# Fitting a nanobody to a helical face of a STAS/SEC14 domain protein

A protein surface that mixes acidic side chains with methionine, alanine, proline and isoleucine poses a chemical problem: a binder must cover the nonpolar groups without stranding the carboxylates away from water. Here that surface was a mostly helical site on a STAS/SEC14 domain-containing protein from Methylomonas, and the binder was a 113-residue nanobody.

Target sequence: MGYGLKWERIGVVKKFTEKVNDTEFMAATEDVQNNPNFGSILFVINDFSEVNDFEVTPPIIKAYFASVADAYRVNDKVKIAFITQDRELEAQINTFVHSSPLPYRSRVFKSVSEARNWCKGPKFKSP

Starting nanobody: QVQLQESGGGLVQPGGSLRLSCAASGTIFNRIVMGWYRQAPGKERELVASIVRTTTAVYAESVEGRFTISRDNVKNTLYLQMNSLKPEDTAMYYCRDFANRSWGQGTQVTVSS

Folding the sequences together gives this model.
Amino acid sequence: MGYGLKWERIGVVKKFTEKVNDTEFMAATEDVQNNPNFGSILFVINDFSEVNDFEVTPPIIKAYFASVADAYRVNDKVKIAFITQDRELEAQINTFVHSSPLPYRSRVFKSVSEARNWCKGPKFKSP
Amino acid sequence: QVQLQESGGGLVQPGGSLRLSCAASGTIFNRIVMGWYRQAPGKERELVASIVRTTTAVYAESVEGRFTISRDNVKNTLYLQMNSLKPEDTAMYYCRDFANRSWGQGTQVTVSS
């Protein structure tokens, strides 16, 4: 398996290593969206920082974002982050984020730390 | 481990219709993306249609408007309704569960006058 899940109190990190293809990406997606805890989390992080061979095809990326939009019927609070330092992968993901049904609920970051900060939002700030 | 079995293929004249079925041995209720591929002799398998849960379908340009994918989680079955069939649609048709490496055995569709 080219991925691992790390469940945290308020979120989950999907960490992919080396290669990721359509099957591995959708298997990880099922593991998260079908998990009983999915309805109560605030974030899902797709960590591609150790991936050097990204083989998820455009039709599957599009289907993934359709599934995220459908999953908001179960959890309307969750934010989706993607972690990569690969400039071309970032551009590809952003194309799909911007054309997705809920583009403001997803974002690309260079680090997990940045993604966690975005997903938590400001807790003590006022207008 | 879901096992898949296709049925509903056959010989049909141009302009005709067929409905393919894909029965699964395990529940497909939790499968997020399923789809249909086809393979003509001497060609690679190509994606024909995919469906996200029961609601969002994506089609190859060559079949859009003629084919309809659907799934019935109660009957545990994926369908492909094929209308206005053309000789170019002749192929072995396979269903697929994208979250694992499951393939069906295929069902042959032959469109000839």

All structures and effects reported here were computed by structure prediction, and none was measured. Numbering runs sequentially along each chain rather than by an antibody scheme. Every swap was made in the nanobody, and each mutant was built on and compared with the current lead, initially the starting design.

## 1. R31H and N100Y

R31H with N100Y was predicted to weaken binding sharply. In CDR1, R31 had formed a salt bridge with target E30, while N100 in CDR3 only grazed target T23. The mutant could not be placed confidently on the target. Histidine is shorter than arginine and mostly neutral, so losing the charge pair may have mattered, but the swaps were not separated. Neither was kept.

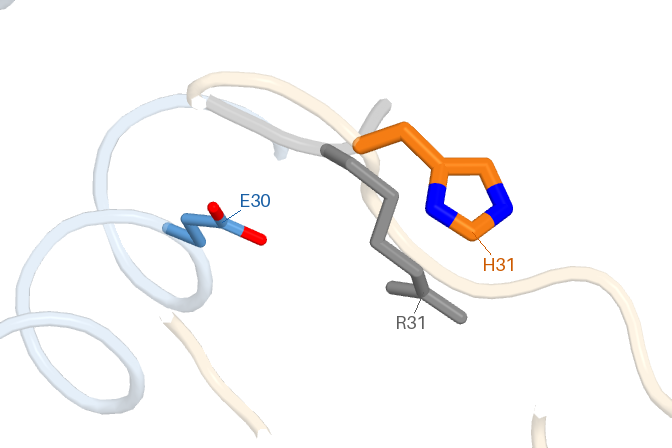
R31H near target E30, with the old side chain in gray, the new one in orange and target residues in blue. Each close-up shows one of several predicted models, with close polar atoms joined by dashes; the description keeps to bonds found in a majority of the models.

## 2. R53D and R101Y

Note: R53D with R101Y was expected to weaken the complex greatly. R53 in CDR2 had hydrogen-bonded to target Q33 and formed a salt bridge with target D70, and R101 in CDR3 had rested on target T23. No reliable binding geometry emerged. An aspartate facing D70 could turn attraction into repulsion, although R101Y may also have contributed. Both were dropped.

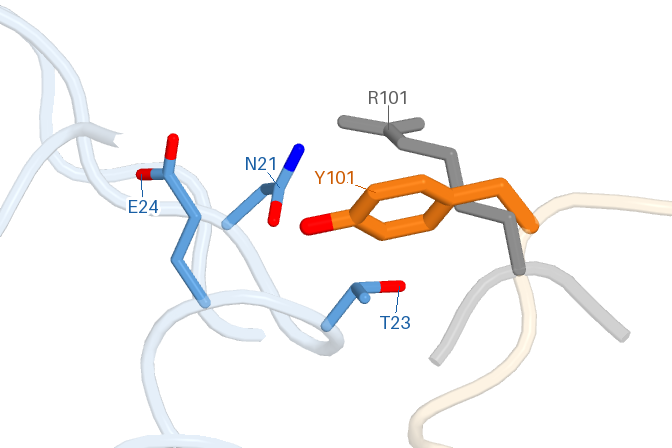
R101Y near target N21, T23 and E24, with the mutant laid onto the earlier design's pose.

## 3. R31Y

Predicted affinity following R31Y turned out far lower, and the model again found no convincing placement. Tyrosine can donate a hydrogen bond, but it lacks the positive charge that had paired with target E30. This time a swap at position 31 was enough by itself, and arginine stayed.

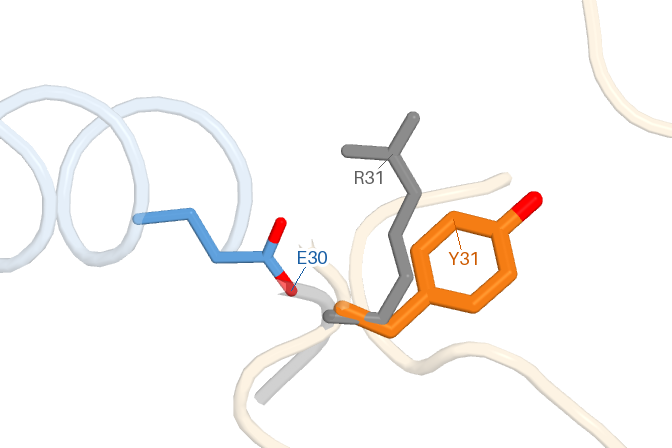
R31Y beside target E30.

## 4. I32H

Introducing I32H lowered the modelled affinity steeply. I32 in CDR1 had lain against target T29, E30 and Q33, with its backbone hydrogen-bonded to E30. The mutant's position on the target was uncertain. A flat, polar imidazole probably could not reproduce the fit of the branched hydrocarbon, and the swap was rejected.

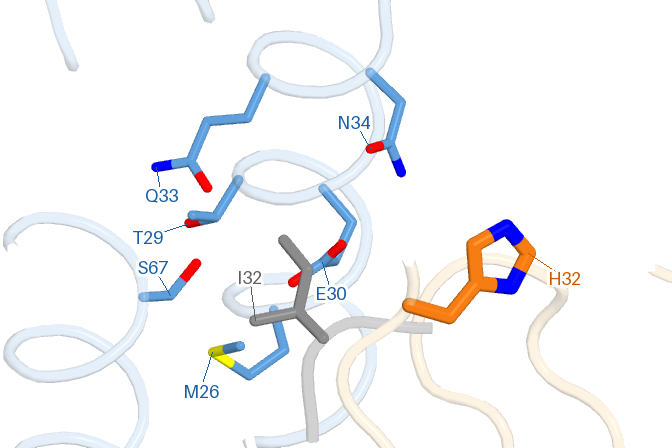
I32H among target M26, T29, E30, Q33, N34 and S67.

## 5. T55L

T55L had essentially no effect on predicted binding. T55 in CDR2 had only brushed target D70, and leucine found no consistent partner. Nearby, binder T54 settled against D70 and binder R53 lost its hydrogen bond to target Q33. The position seemed too peripheral for extra hydrocarbon to help, and the current lead stood.

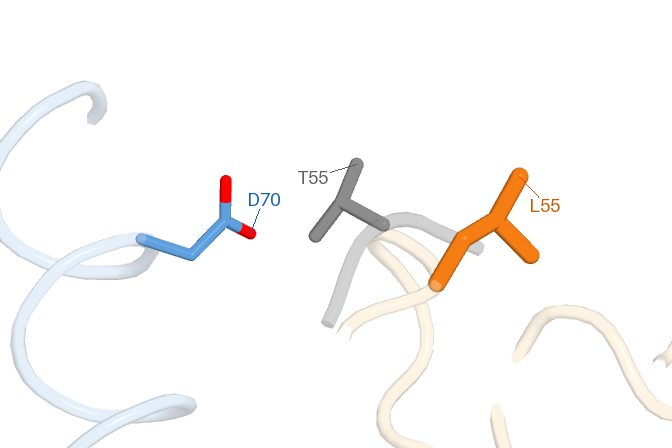
T55L near target D70.

## 6. N30Y and A99I

Note: N30Y with A99I was expected to weaken the complex. In CDR1, Y30 kept the backbone hydrogen bond to target N34 but lost asparagine's packing against it. In CDR3, I99 added target E30 to alanine's contact with target A27. Binder Y37 gained a hydrogen bond to target D22, while binder R53 lost its bond to Q33. These mixed changes did not single out a cause, and neither swap was retained.

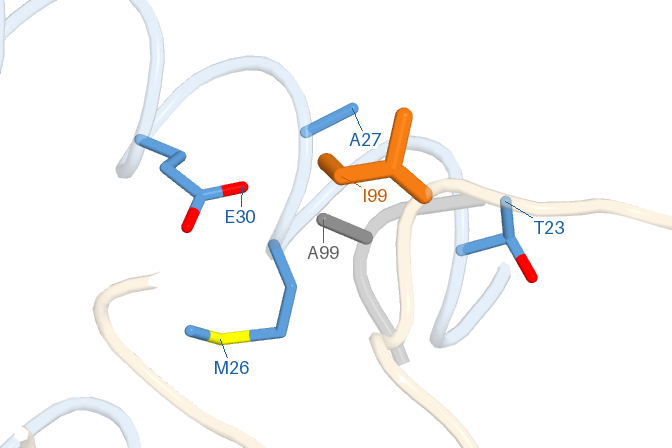
A99I near target T23, M26, A27 and E30.

## 7. F98Y and A99E

Computed affinity following F98Y with A99E turned out about the same. F98 in CDR3 had touched target M26 and I60, whereas Y98 touched T23 and M26. E99 put a negative charge near target E30 and D31, while binder D97 no longer sat close to E30. The backbone of binder V33 also gained a hydrogen bond to E30. Gains and penalties may have cancelled, and the pair was set aside.

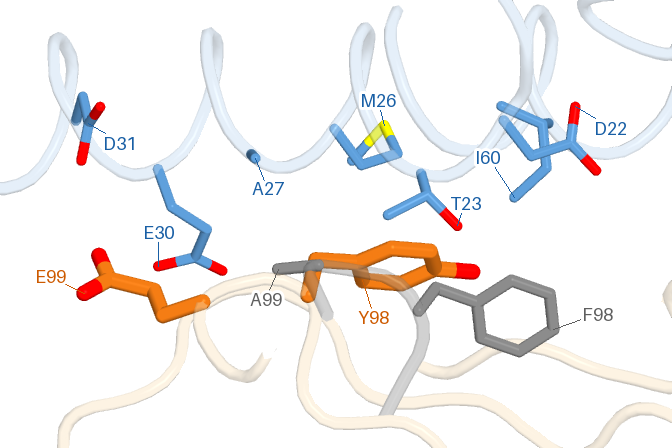
F98Y and A99E with target D22, T23, M26, A27, E30, D31 and I60.

## 8. F29A and V33F

Introducing F29A and V33F into CDR1 raised the predicted affinity. Position 29 had no lasting target contact before or after. V33 had reached target M26 and A63; F33 kept these, added T29, E30 and S67, and hydrogen-bonded to E30 through its backbone. Binder L47 and V58 gained contacts with target I60 and A63, respectively, and binder D97 left the vicinity of E30.

The phenyl ring appeared to fill space between target helices that valine could not span, though F29A was never tested alone and may share the credit. This mutant became the current lead.

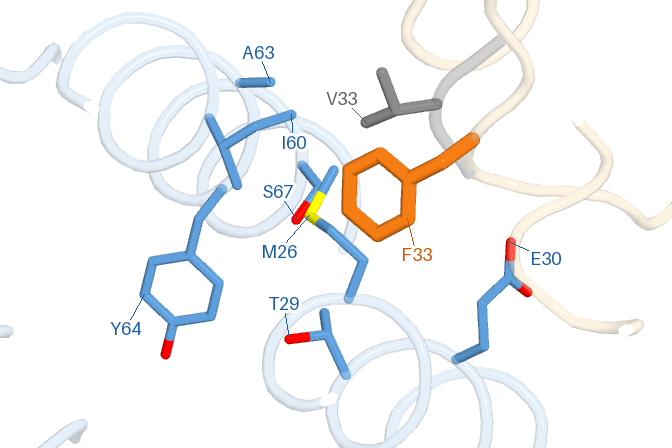
V33F among target M26, T29, E30, I60, A63, Y64 and S67.

## 9. N100G

N100G was predicted to improve binding. Neither asparagine nor glycine held a steady contact here, but binder R96 now packed against target T23, and binder F98 against target D22. Glycine allows backbone angles that are difficult for other residues, so it may have let CDR3 settle closer. The swap joined the current lead.

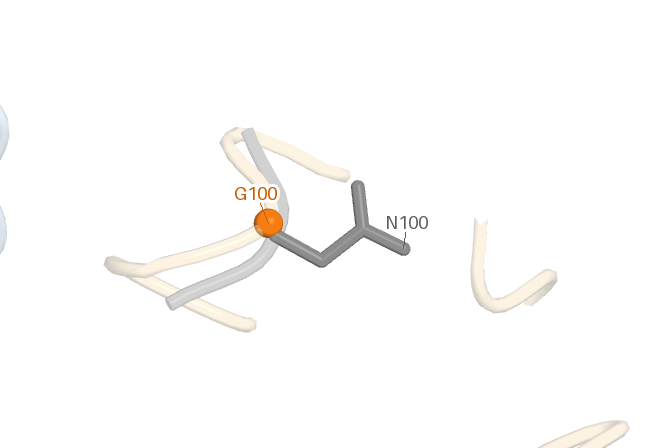
N100G, with no target residue close enough to be drawn.

## 10. R31P

Note: R31P was expected to weaken the complex severely. By now R31 only skimmed target E30, as did proline. Binder F33, however, lost target A63 and Y64, binder Y37 lost the hydrogen bond it now made to target D22, and binder D97 came near the like charge of E30. Arginine may have been supporting the surrounding interface indirectly, and it was kept.

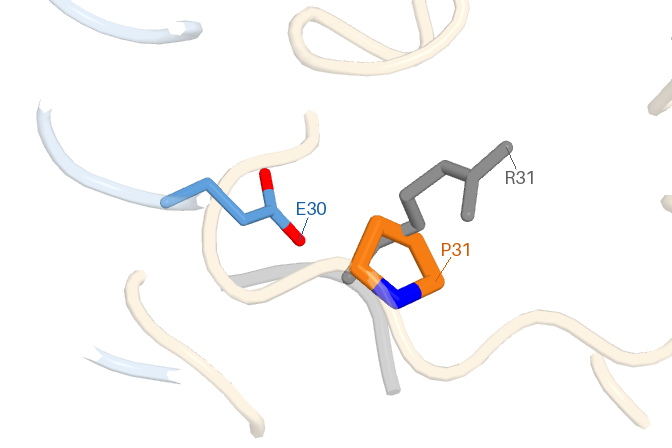
R31P beside target E30.

## 11. F33Y

Modelled affinity following F33Y turned out much lower. F33 had been nestled among target M26, T29, E30, A63, Y64 and S67. Tyrosine retained only M26 and the backbone bond to E30, and framework residues Y37 and L47 lost target D22 and P59, respectively. The pocket apparently had no room or partner for the added hydroxyl. The swap was discarded.

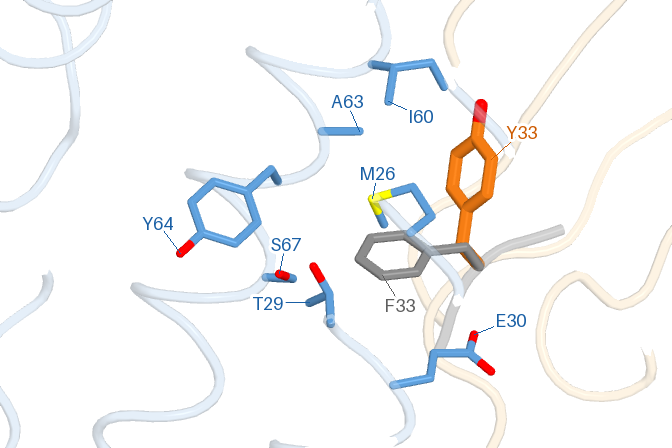
F33Y among target M26, T29, E30, I60, A63, Y64 and S67.

## 12. F33N

Introducing F33N cut the predicted affinity heavily. Asparagine likewise kept only target M26 and the backbone bond to E30, and binder R53 ended up near the like-charged target R73. A small amide presumably left the pocket underfilled. Together with F33Y, this suggested that both size and nonpolar character mattered, and F33 remained.

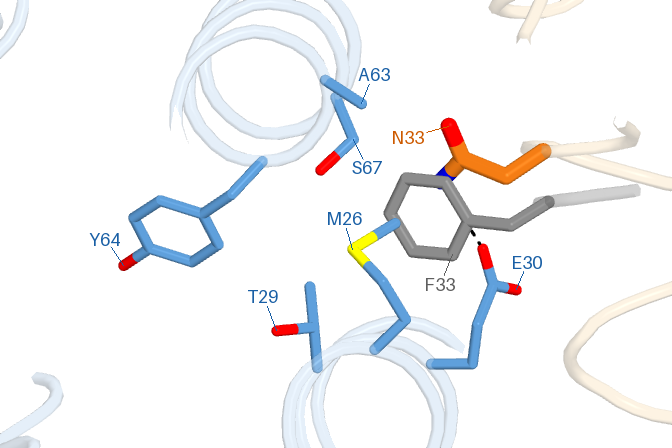
F33N among target M26, T29, E30, A63, Y64 and S67.

## 13. F98V

F98V weakened computed binding by a wide margin. F98 had spanned target D22, M26 and I60, but valine reached only M26. Binder F33 also lost target Y64, and the bond from binder Y37 to D22 disappeared. Hydrophobicity alone seemed insufficient without the ring's breadth, and the current lead was unchanged.

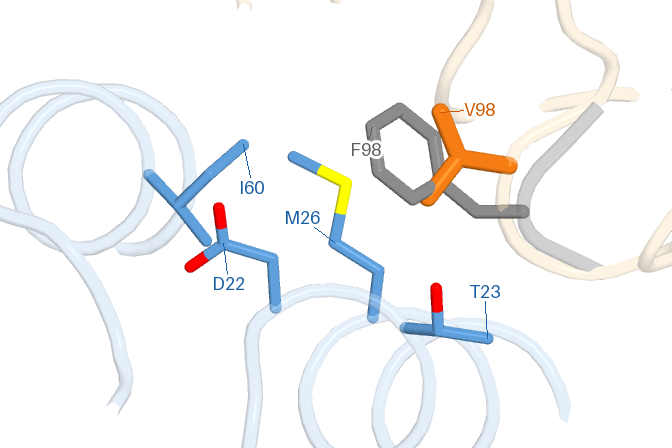
F98V near target D22, T23, M26 and I60.

## 14. R31L and V58I

Note: R31L with V58I was expected to leave a much weaker complex. Like arginine, L31 hardly met target E30, but binder D97 again drew near that carboxylate. In CDR2, I58 kept target K62 and A63 and lost valine's contact with P59. Other swaps at position 31 made R31L the likelier cause, though V58I was not isolated. Neither was carried forward.

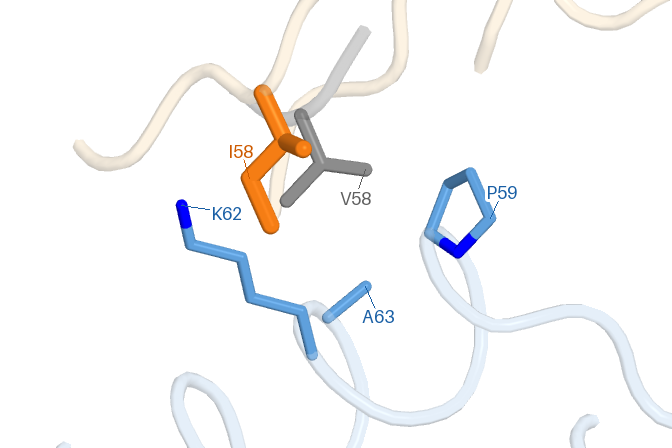
V58I against target P59, K62 and A63.

## 15. R31K

Predicted affinity following R31K turned out far lower. Lysine preserved the charge and the marginal contact with target E30, yet binder D97 approached E30, and binder F33, R96 and F98 lost target Y64, T23 and D22, respectively. Charge alone was evidently not enough; the shape or hydrogen bonding of arginine's guanidinium may have mattered. The swap was not adopted.

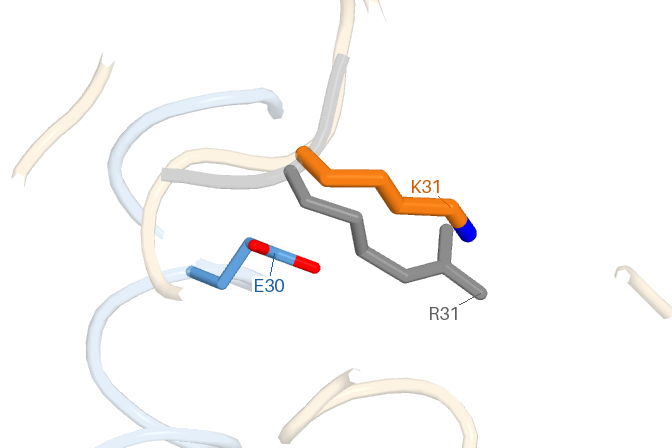
R31K beside target E30.

## 16. F33S and F98T

Introducing F33S and F98T lowered the expected affinity drastically. S33 touched only target M26 and lost the backbone bond to E30. T98 kept target D22, M26 and I60 and added a backbone hydrogen bond to T23, while binder R31 regained its salt bridge with E30. These polar gains apparently could not make up for removing both rings, and the mutant was dropped.

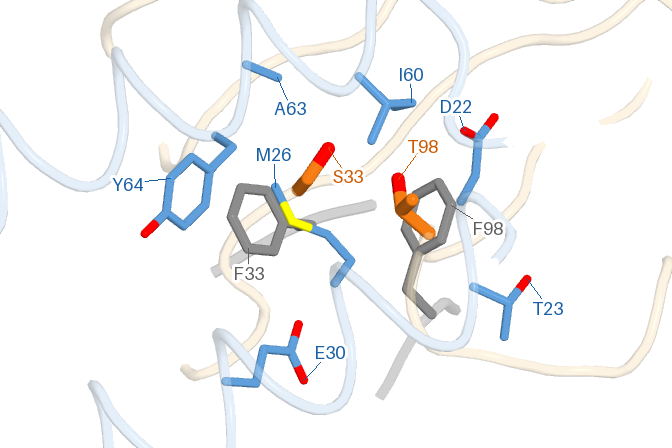
F33S and F98T with target D22, T23, M26, E30, I60, A63 and Y64.

## 17. R31G

R31G was predicted to weaken binding markedly. Glycine, like arginine, made only glancing contact with target E30, and no other contact changed. The contacts did not explain the result, so a role for R31 in shaping CDR1 remained a conjecture. Arginine was retained.

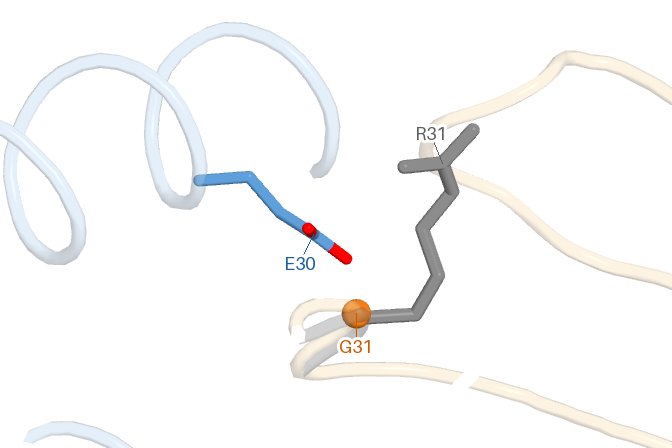
R31G beside target E30.

## 18. A99L

Note: A99L was expected to leave the complex about as strong as before. A99 had rested on target E30, and leucine extended to A27 and D31 as well. Meanwhile, binder F33 lost target Y64 and binder R101 lost target T23. Extra hydrocarbon on this partly acidic patch seemed to bring no net benefit, so alanine stayed.

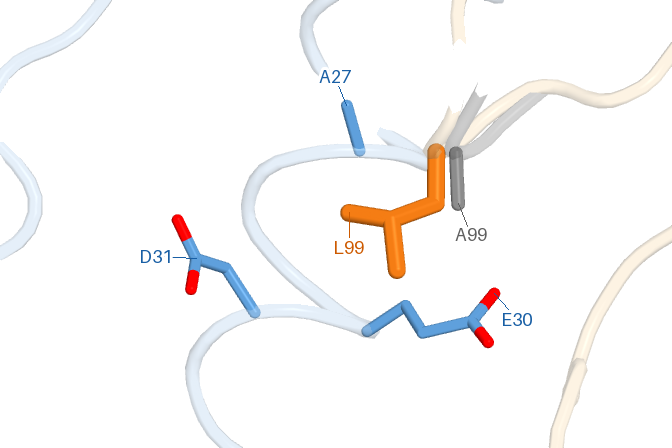
A99L against target A27, E30 and D31.

## 19. F98Y

Modelled affinity following F98Y turned out higher. Tyrosine kept target D22 and M26 but gave up I60, while binder F33 lost target A63 and binder R101 lost target T23. The contacts did not account for the gain. A hydroxyl may suit the polar edge near D22, though no hydrogen bond from it was seen. The earlier neutral result with this swap had included A99E and preceded the other accepted changes. F98Y was kept.

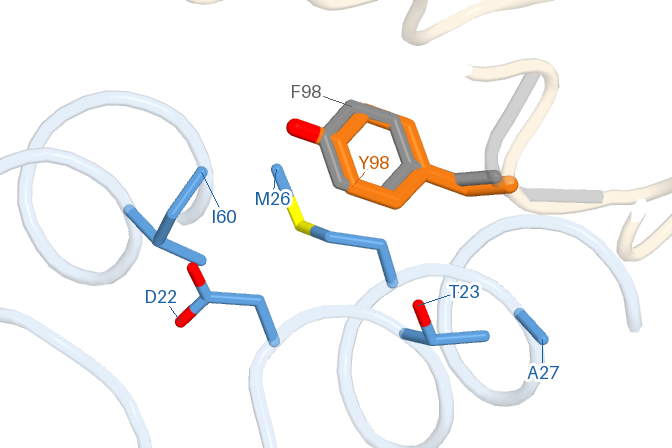
F98Y near target D22, T23, M26, A27 and I60.

## The resulting design

The best design carried F29A, V33F, F98Y and N100G. It was predicted to bind far better than the start, with a confidently modelled interface.

Final nanobody: QVQLQESGGGLVQPGGSLRLSCAASGTIANRIFMGWYRQAPGKERELVASIVRTTTAVYAESVEGRFTISRDNVKNTLYLQMNSLKPEDTAMYYCRDYAGRSWGQGTQVTVSS

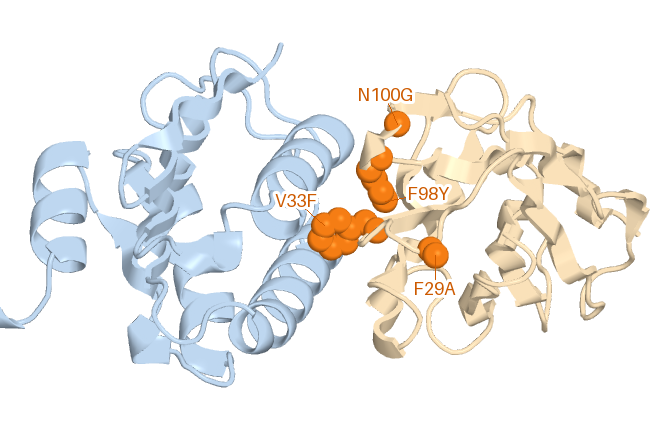
The whole final complex, with the target in pale blue, the binder in pale orange and side chains that differ from the start as orange spheres.

## What this target wants from a binder

The predictions favored an aromatic ring on either side of target M26. Binder position 33 did best with phenylalanine, reaching T29, E30, Y64 and S67, while position 98, at the more polar edge by D22, did best with tyrosine. They also favored isoleucine over histidine at 32, glycine over asparagine at 100, and arginine at 31 despite its slight direct contact.

Around this core, the backbones of binder N30, I32 and F33 hydrogen-bonded to target N34 and E30, binder Y37 to target D22, and binder R96 to target T23. Nonpolar binder L47, V52 and V58 covered the target helix from P59 to S67.

The predictions argued against replacing R31, even with lysine, against a hydroxyl or a small polar side chain at 33, and against shrinking 98. An acid at 53, near target D70, was suspect, though tested only in a pair. Larger nonpolar side chains at 55 and 99 offered no predicted advantage.